# Side-chain swaps in a nanobody against a SIMPL domain protein

The target is a SIMPL domain-containing protein from a Planctomycetales bacterium. The site combines a helix bearing both greasy and acidic side chains with neighboring strands, loops and a hydrophobic stretch near the chain's end. The binder is a 123-residue nanobody. All structures and binding outcomes here are computed predictions, not measurements.

Target sequence: MKRMICGILVLAFSCQAAVRAEESRTISVSGHGEASAKPDMASFNVAVVTQASTAGEAMAANSSAATKVLEALKALGIAESDIRTNRLDVNPNYVNARNNEAPRITGYTATNQVFVEVRKLEDLGRVLDAVVEAGGNQLSGISFDIRDKVSLLDRARAQAVRDARRRAEIIADVAGIRVGRVMSIQESGSGGGPPVPMARAFAAVPIASGEQSLSVGVNVTYEIAE

Starting nanobody: QVQLQESGGGLVQPGGSLRLSCAASGDISSNSMMGWYRQAPGHQRELVAVKLGRIAAMYTESVKGRFTISRDNARKMVYLQMNSLKPEDTAVYYCNAVIFRSTDLEYDQNDYWGQGTQVTVSS

Here is the predicted structure of the unmutated complex.
Amino acid sequence: MKRMICGILVLAFSCQAAVRAEESRTISVSGHGEASAKPDMASFNVAVVTQASTAGEAMAANSSAATKVLEALKALGIAESDIRTNRLDVNPNYVNARNNEAPRITGYTATNQVFVEVRKLEDLGRVLDAVVEAGGNQLSGISFDIRDKVSLLDRARAQAVRDARRRAEIIADVAGIRVGRVMSIQESGSGGGPPVPMARAFAAVPIASGEQSLSVGVNVTYEIAE
Amino acid sequence: QVQLQESGGGLVQPGGSLRLSCAASGDISSNSMMGWYRQAPGHQRELVAVKLGRIAAMYTESVKGRFTISRDNARKMVYLQMNSLKPEDTAVYYCNAVIFRSTDLEYDQNDYWGQGTQVTVSS
Repeated sequence: MKRMICGILVLAFSCQAAVRAEESRTISVSGHGEASAKPDMASFNVAVVTQASTAGEAMAANSSAATKVLEALKALGIAESDIRTNRLDVNPNYVNARNNEAPRITGYTATNQVFVEVRKLEDLGRVLDAVVEAGGNQLSGISFDIRDKVSLLDRARAQAVRDARRRAEIIADVAGIRVGRVMSIQESGSGGGPPVPMARAFAAVPIASGEQSLSVGVNVTYEIAE
Repeated sequence: QVQLQESGGGLVQPGGSLRLSCAASGDISSNSMMGWYRQAPGHQRELVAVKLGRIAAMYTESVKGRFTISRDNARKMVYLQMNSLKPEDTAVYYCNAVIFRSTDLEYDQNDYWGQGTQVTVSS
């Protein structure tokens, strides 16, 4: 009787291997980190838009004006690596026909757009004026940015993990337990959004006032220790 | 220290015009960006226009072709000419100045705000 009960208990205990996995005692928390820095660079798009009666004429005028824009940028010390063409097209222009006639082509529009990085923020106004004077007639996508985002993001990550530990320790203290070893870390929500002055969000407008912030979230699971 | 004072707001009918003025006092360097923001009741403050350089200016899409920003550095003035006004242009309009001080060793960016001037466009 006692040996058979002991044998059954050993087999029942052996069959409980899956139950041991659910006995893990853990505490899971979210941590938030935020780091701020003032912008030290800017970027923008400048387009040369030209129109003529033929596609060839529109493109020739465009190439001439685009060359002047590139020369103005180089004269101001903007490196070629800081200039990238990101759009070049030629499209016909249409007018609405009267009396149910088909639309007709009245000319062609050529567009050449370049992306420009300005490494010294104090030069931005001077660079913008120069490209406009050289023939750039559309400015868009002006944004202020931090060149070393990696370092800033790493500060936010460190803060997020410290915040998670701090929260876990507060909960553990009240619950009468101790925080053990880290079981898992999962990072969520990283990188830059639109420029956000002093924790304010601006819709679609790239002008930043004050510091820009990067934020990181983490989810950390700690083992519970006694 | 920089102070900004707006003027020129008021009540106007749809299709009308207003000219806002912003007088700056204190140390406004030529290396600054000056502009206009607006805030309607229940909305966040939004950019209207910014003067980026002597020529270069930027406008929010809803005001392009209707509003013109200009700047007089000698008088330390920034203007917003608002034409073809619409009821949705009703807001408090704020003058803003961003002043850059940048060296190899430090970067300093300070922004200043006026107290606002009310623009009301009603039919």

Numbering runs sequentially along each chain, without an antibody scheme. At the start, the nanobody's second binding loop, CDR2, lies against target helix residues L128, D129, V132 and E133. CDR1 touches target F144, CDR3 reaches target K38, P39, L121 and S209, and the framework meets target V205. Each step makes its swaps on the best design so far.

Step 1. A quick pass on G53S in CDR2 and D111S in CDR3: the pair is predicted to help binding. G53 only grazes the helix, whereas S53 rests on target G125 and hydrogen-bonds to target D129. Serine plausibly suits this spot by adding a hydroxyl with little bulk. Binder position 111 trades its contacts with target S209 for a hydrogen bond to the backbone of target A208. Elsewhere, binder A56 loses its backbone bond to target D129. Both swaps carry forward, and neither can be credited alone.

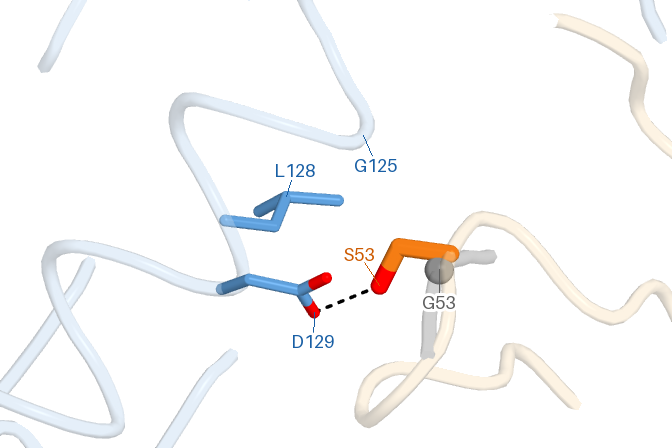
G53S beside target G125, L128 and D129, with the old side chain in gray, the new one in orange and target residues in blue. Only one of the repeated predictions is pictured each time, with dashes for its possible hydrogen bonds; the text goes by what most predictions agree on, which may be fewer bonds.

Step 2. Carrying N31Y in CDR1 and L52I in CDR2, the modeled complex appears less stable than the best design so far. N31 hardly reaches the target, while Y31 lies against target G125 and R126. I52 keeps leucine's contacts with target L128 and I142 and adds L124. The extra contacts do not explain the decline, though the loss of binder Q109's hydrogen bond to the backbone of target P39 may contribute. Both swaps are dropped.

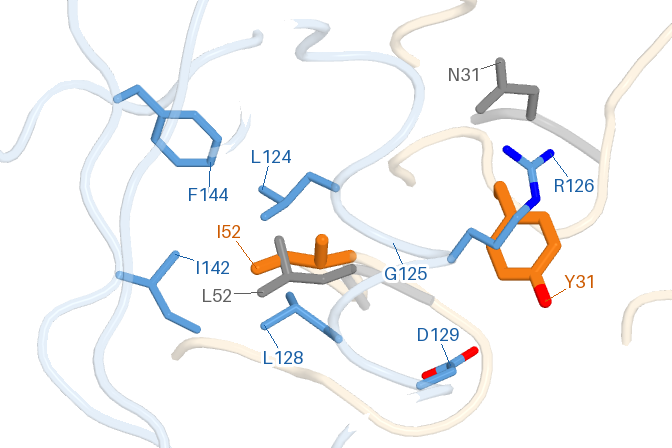
L52I and N31Y with target residues including L124, G125, R126, L128 and I142.

Step 3. Applied to this binder, L52V with the CDR3 swaps F100M and S102R is predicted to be detrimental to binding. V52 retains target L128 and I142. M100 keeps target L121 but gives up E122, which now forms a salt bridge with binder R102. The nanobody shifts, gaining some contacts while its A56 leaves target L128 and its Q109 loses the bond to target P39. A new charge pair apparently cannot offset the altered fit, and the swaps are discarded.

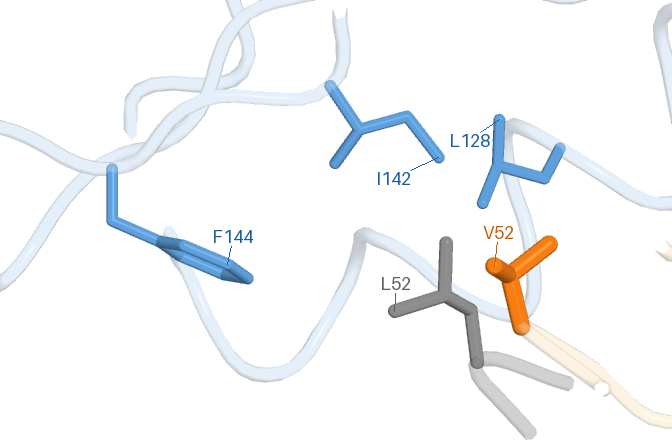
L52V beside target L128, I142 and F144.

Step 4. The combination of M33I in CDR1, I55L in CDR2 and I99T in CDR3 is computed to be favorable for binding. M33 touches target L124 in the step 1 design, whereas I33 meets the aromatic ring of target F144, a natural partner for a greasy side chain. L55 keeps isoleucine's contacts with target D129, V132 and E133, including the backbone hydrogen bond to D129. Neither residue at binder position 99 holds a steady target contact. A better hydrophobic fit is a plausible reason, but no swap is isolated. All three carry forward.

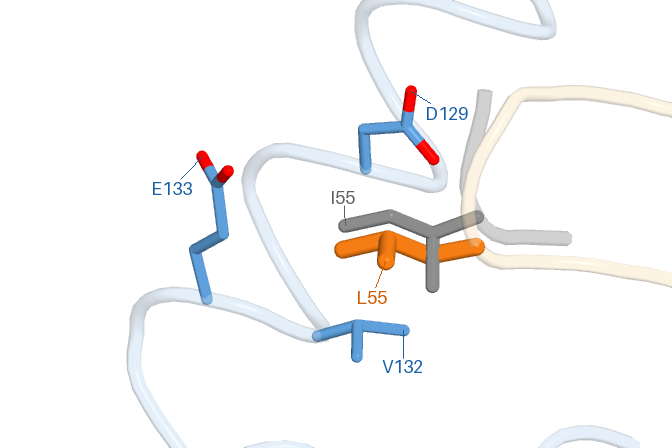
I55L against target D129, V132 and E133.

Step 5. Making L55M, S102L and Y107D together probably impairs binding, according to the prediction. M55 has the same partners as leucine. In CDR3, L102 cannot make serine's hydrogen bond to target E122, and D107 loses tyrosine's faint contact with target L121 and E122. The nanobody moves, losing contacts with target V205, I207 and K38. Placing an acid near target E122 may also be unhelpful. The step 4 design stays.

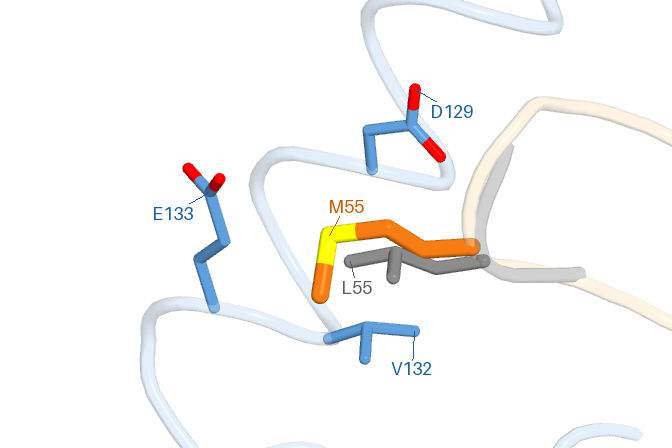
L55M against target D129, V132 and E133.

Step 6. Following L52A, N96D and Y107F, this binder is expected to bind much less tightly. Beforehand, L52 nestles against target L128 and I142, N96 in CDR3 touches target A208, and Y107 makes little contact. The variant cannot be placed reliably, so its contacts are unknown. Alanine could leave a hydrophobic gap, and aspartate could put an unpaired charge at the interface. None of the swaps is kept.

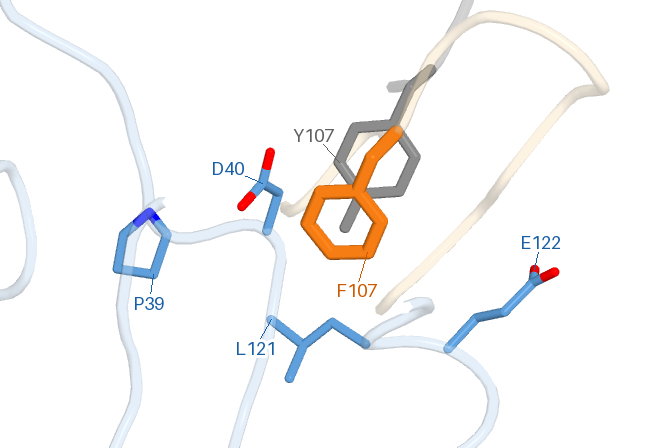
Y107F near target P39, D40, L121 and E122.

Step 7. A quick pass on F100R and Y107I, both in CDR3: they seem to hurt predicted binding. F100 covers target L121 and E122, but R100 touches only L121 and forms no salt bridge with the nearby glutamate. I107 picks up target D40. Other contacts reshuffle, with binder Y37 moving from target A208 to the backbone of I207, and binder Q109 losing its bond to target P39. The flat ring may suit this surface better than a flexible charge. Both swaps are set aside.

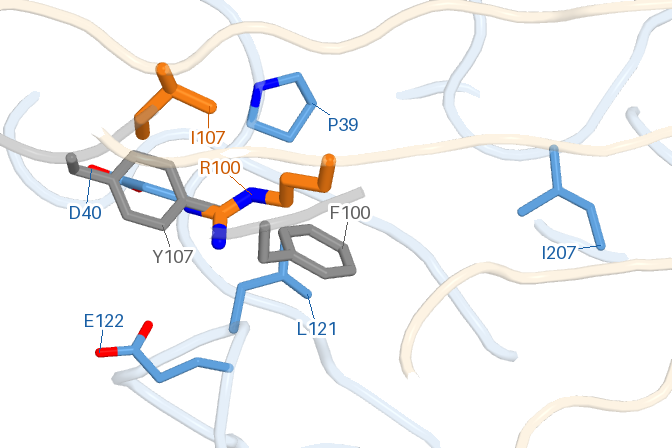
F100R and Y107I with target P39, D40, L121, E122 and I207.

Step 8. With I33V, L52M and S111E, the modeled complex appears far less stable than the best design so far. The shorter V33 loses target F144, and M52 keeps target L128 but loses I142. E111 bonds to target S209 in place of the A208 backbone. The nanobody also shifts, separating its Y37 and N96 from target A208 and its L47 from target V205. Thinner packing across two hydrophobic patches likely accounts for the drop, and the swaps go no further.

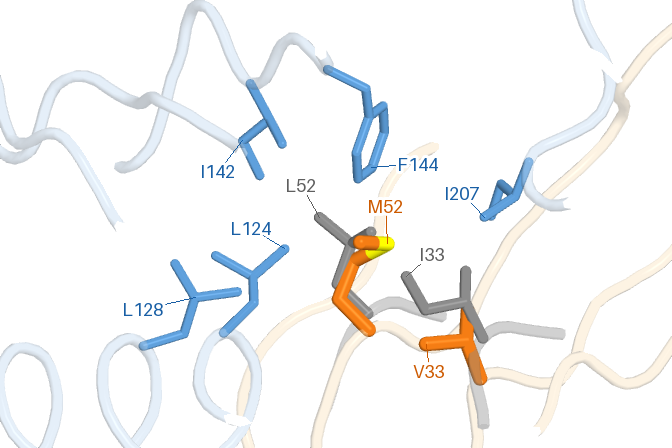
L52M and I33V with target L124, L128, I142, F144 and I207.

Step 9. Applied together, S53H and the CDR3 swap N110E are predicted to be strongly detrimental. S53 sits close against target G125 while bonding to D129, and N110 only brushes target K38. No dependable arrangement emerges for the variant. A histidine ring may be too large for serine's place on the helix, although a role for the glutamate cannot be excluded. Neither is retained.

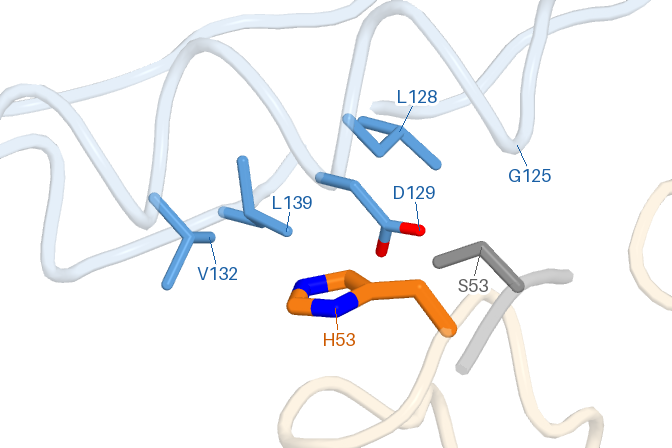
S53H with target G125, L128, D129, V132 and L139.

Step 10. The set R54P, L55F and V98T is computed to be highly unfavorable for binding. In CDR2, R54 makes a salt bridge with target E133 and a backbone hydrogen bond to D129. Proline, with no charge or backbone NH, loses both. F55 touches only target V132, giving up another backbone bond to D129. In CDR3, the more polar T98 merely skims target I207, where valine sits firmly. Loosening CDR2 from the helix is a likely cause, and the set is rejected.

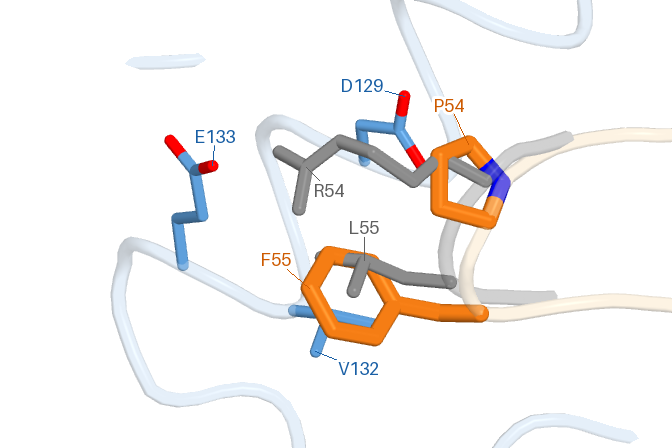
L55F and R54P beside target D129, V132 and E133.

Step 11. Combining L52I, S53R and F100L probably impairs binding severely, the prediction suggests. The original residues engage target L128 and I142, G125 and D129, and L121 and E122, respectively. The variant's placement is too uncertain to give new contacts. Arginine might look like a match for target D129, but it may lack room so close to the helix, and the other two swaps could disturb packing as well. The step 4 design stands.

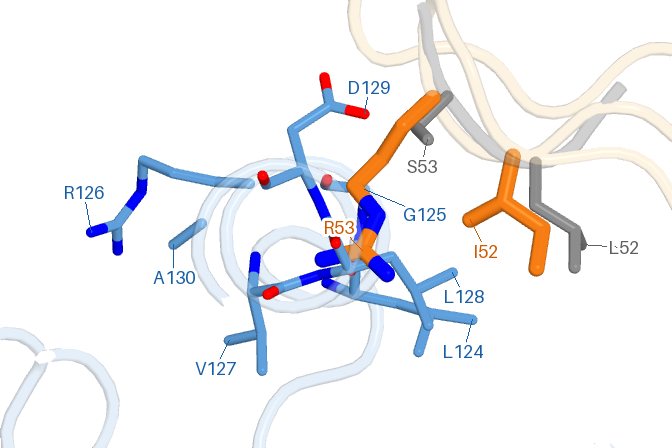
L52I and S53R, with the variant laid onto the earlier design's pose, beside target residues L124 through A130.

Step 12. After S53G, L55R and V98F, the nanobody is expected to hold the target far less tightly. The model offers no trustworthy placement. Glycine removes the hydroxyl that bonds to target D129, arginine brings a charge where leucine meets target V132, and phenylalanine adds bulk where valine meets target I207. Since the starting design docks with G53, the other swaps or the combination seem likelier causes than glycine alone. All are dropped.

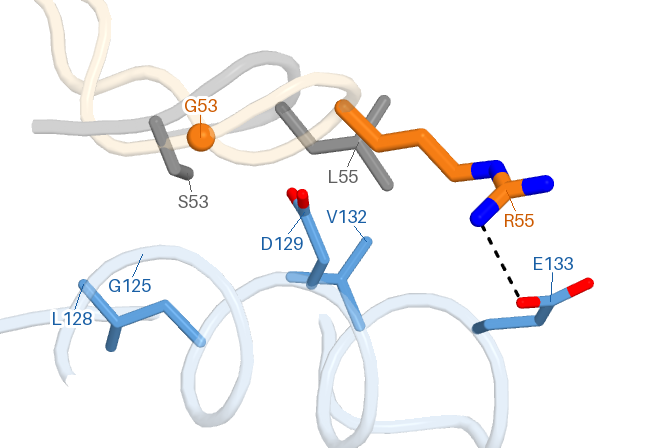
L55R and S53G with target G125, L128, D129, V132 and E133.

Step 13. A quick pass on S53L and A56E, both in CDR2: the pair is predicted to hurt binding badly. Serine's bond to target D129 is unavailable to leucine, and glutamate replaces a methyl group resting on target L128. With no reliable complex to inspect, crowding at the helix and a charge against a greasy surface remain inferences. Neither swap carries forward.

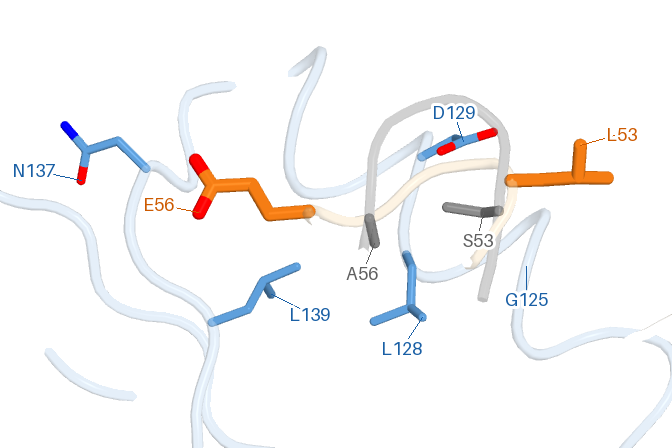
S53L and A56E, with the variant overlaid on the earlier design's pose, near target G125, L128, D129, N137 and L139.

Step 14. Carrying R54Y in CDR2 and Q109Y in CDR3, the computed complex appears less stable than the best design so far. Y54 keeps the backbone bond to target D129 but loses the salt bridge with E133. Y109 keeps glutamine's hold on target K38, trades the hydrogen bond to P39 for bonds to the I207 and S209 backbones, and lies against target P39, L121, F144 and G210. The lost salt bridge may outweigh these gains, though the two effects cannot be separated. The pair is not adopted.

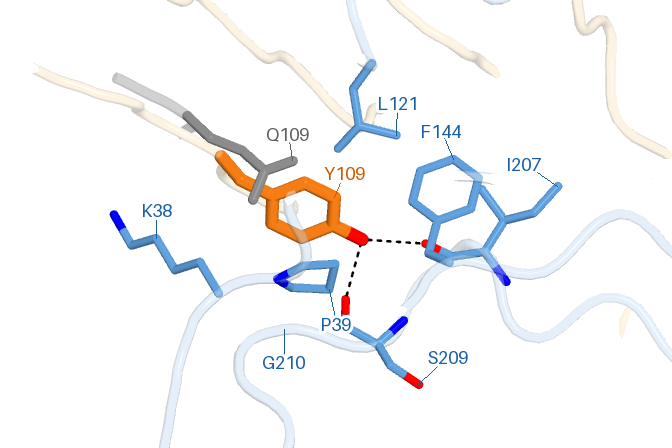
Q109Y among target K38, P39, L121, F144, I207, S209 and G210.

The best design overall comes from step 4 and carries M33I, G53S, I55L, I99T and D111S. It is predicted to bind far better than the start, with moderate confidence in the modeled interface.

Final nanobody: QVQLQESGGGLVQPGGSLRLSCAASGDISSNSIMGWYRQAPGHQRELVAVKLSRLAAMYTESVKGRFTISRDNARKMVYLQMNSLKPEDTAVYYCNAVTFRSTDLEYDQNSYWGQGTQVTVSS

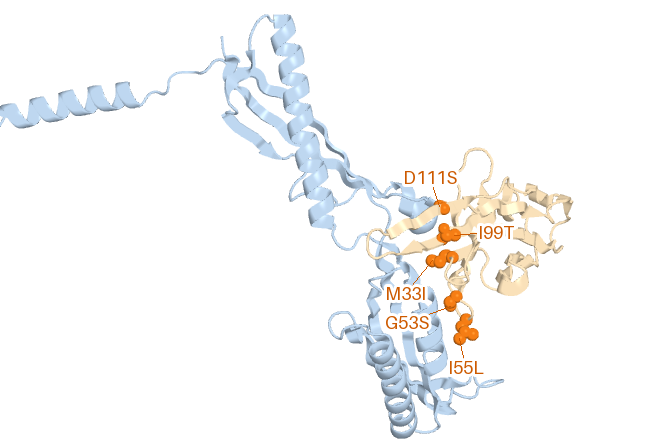
The whole final complex, with the target in pale blue, the binder in pale orange and side chains that differ from the start as orange spheres.

What does this target want from a binder? Every swap comes in a group, so preferences at single positions are inferred. The predictions favor a CDR2 fitted closely to the helix: a small hydrogen-bonding serine at 53 for target G125 and D129, arginine at 54 for target E133, and backbone bonds from 54 and 55 to target D129. Around these they favor aliphatic side chains, with binder L52 on target L128 and I142, L55 on target V132, A56 on target L128 and I33 on target F144.

In CDR3, the favored design sets F100 on target L121 and E122 and V98 on target I207, while its polar S102, Q109 and S111 bond to target E122, P39 and A208, respectively. Framework residues Y37, L47 and W113 cover the target's V205 and A208 patch. The predictions argue against bulk at binder position 53, replacing L52 or R54, and putting charges on hydrophobic contacts, and they do not reward added contacts for their own sake.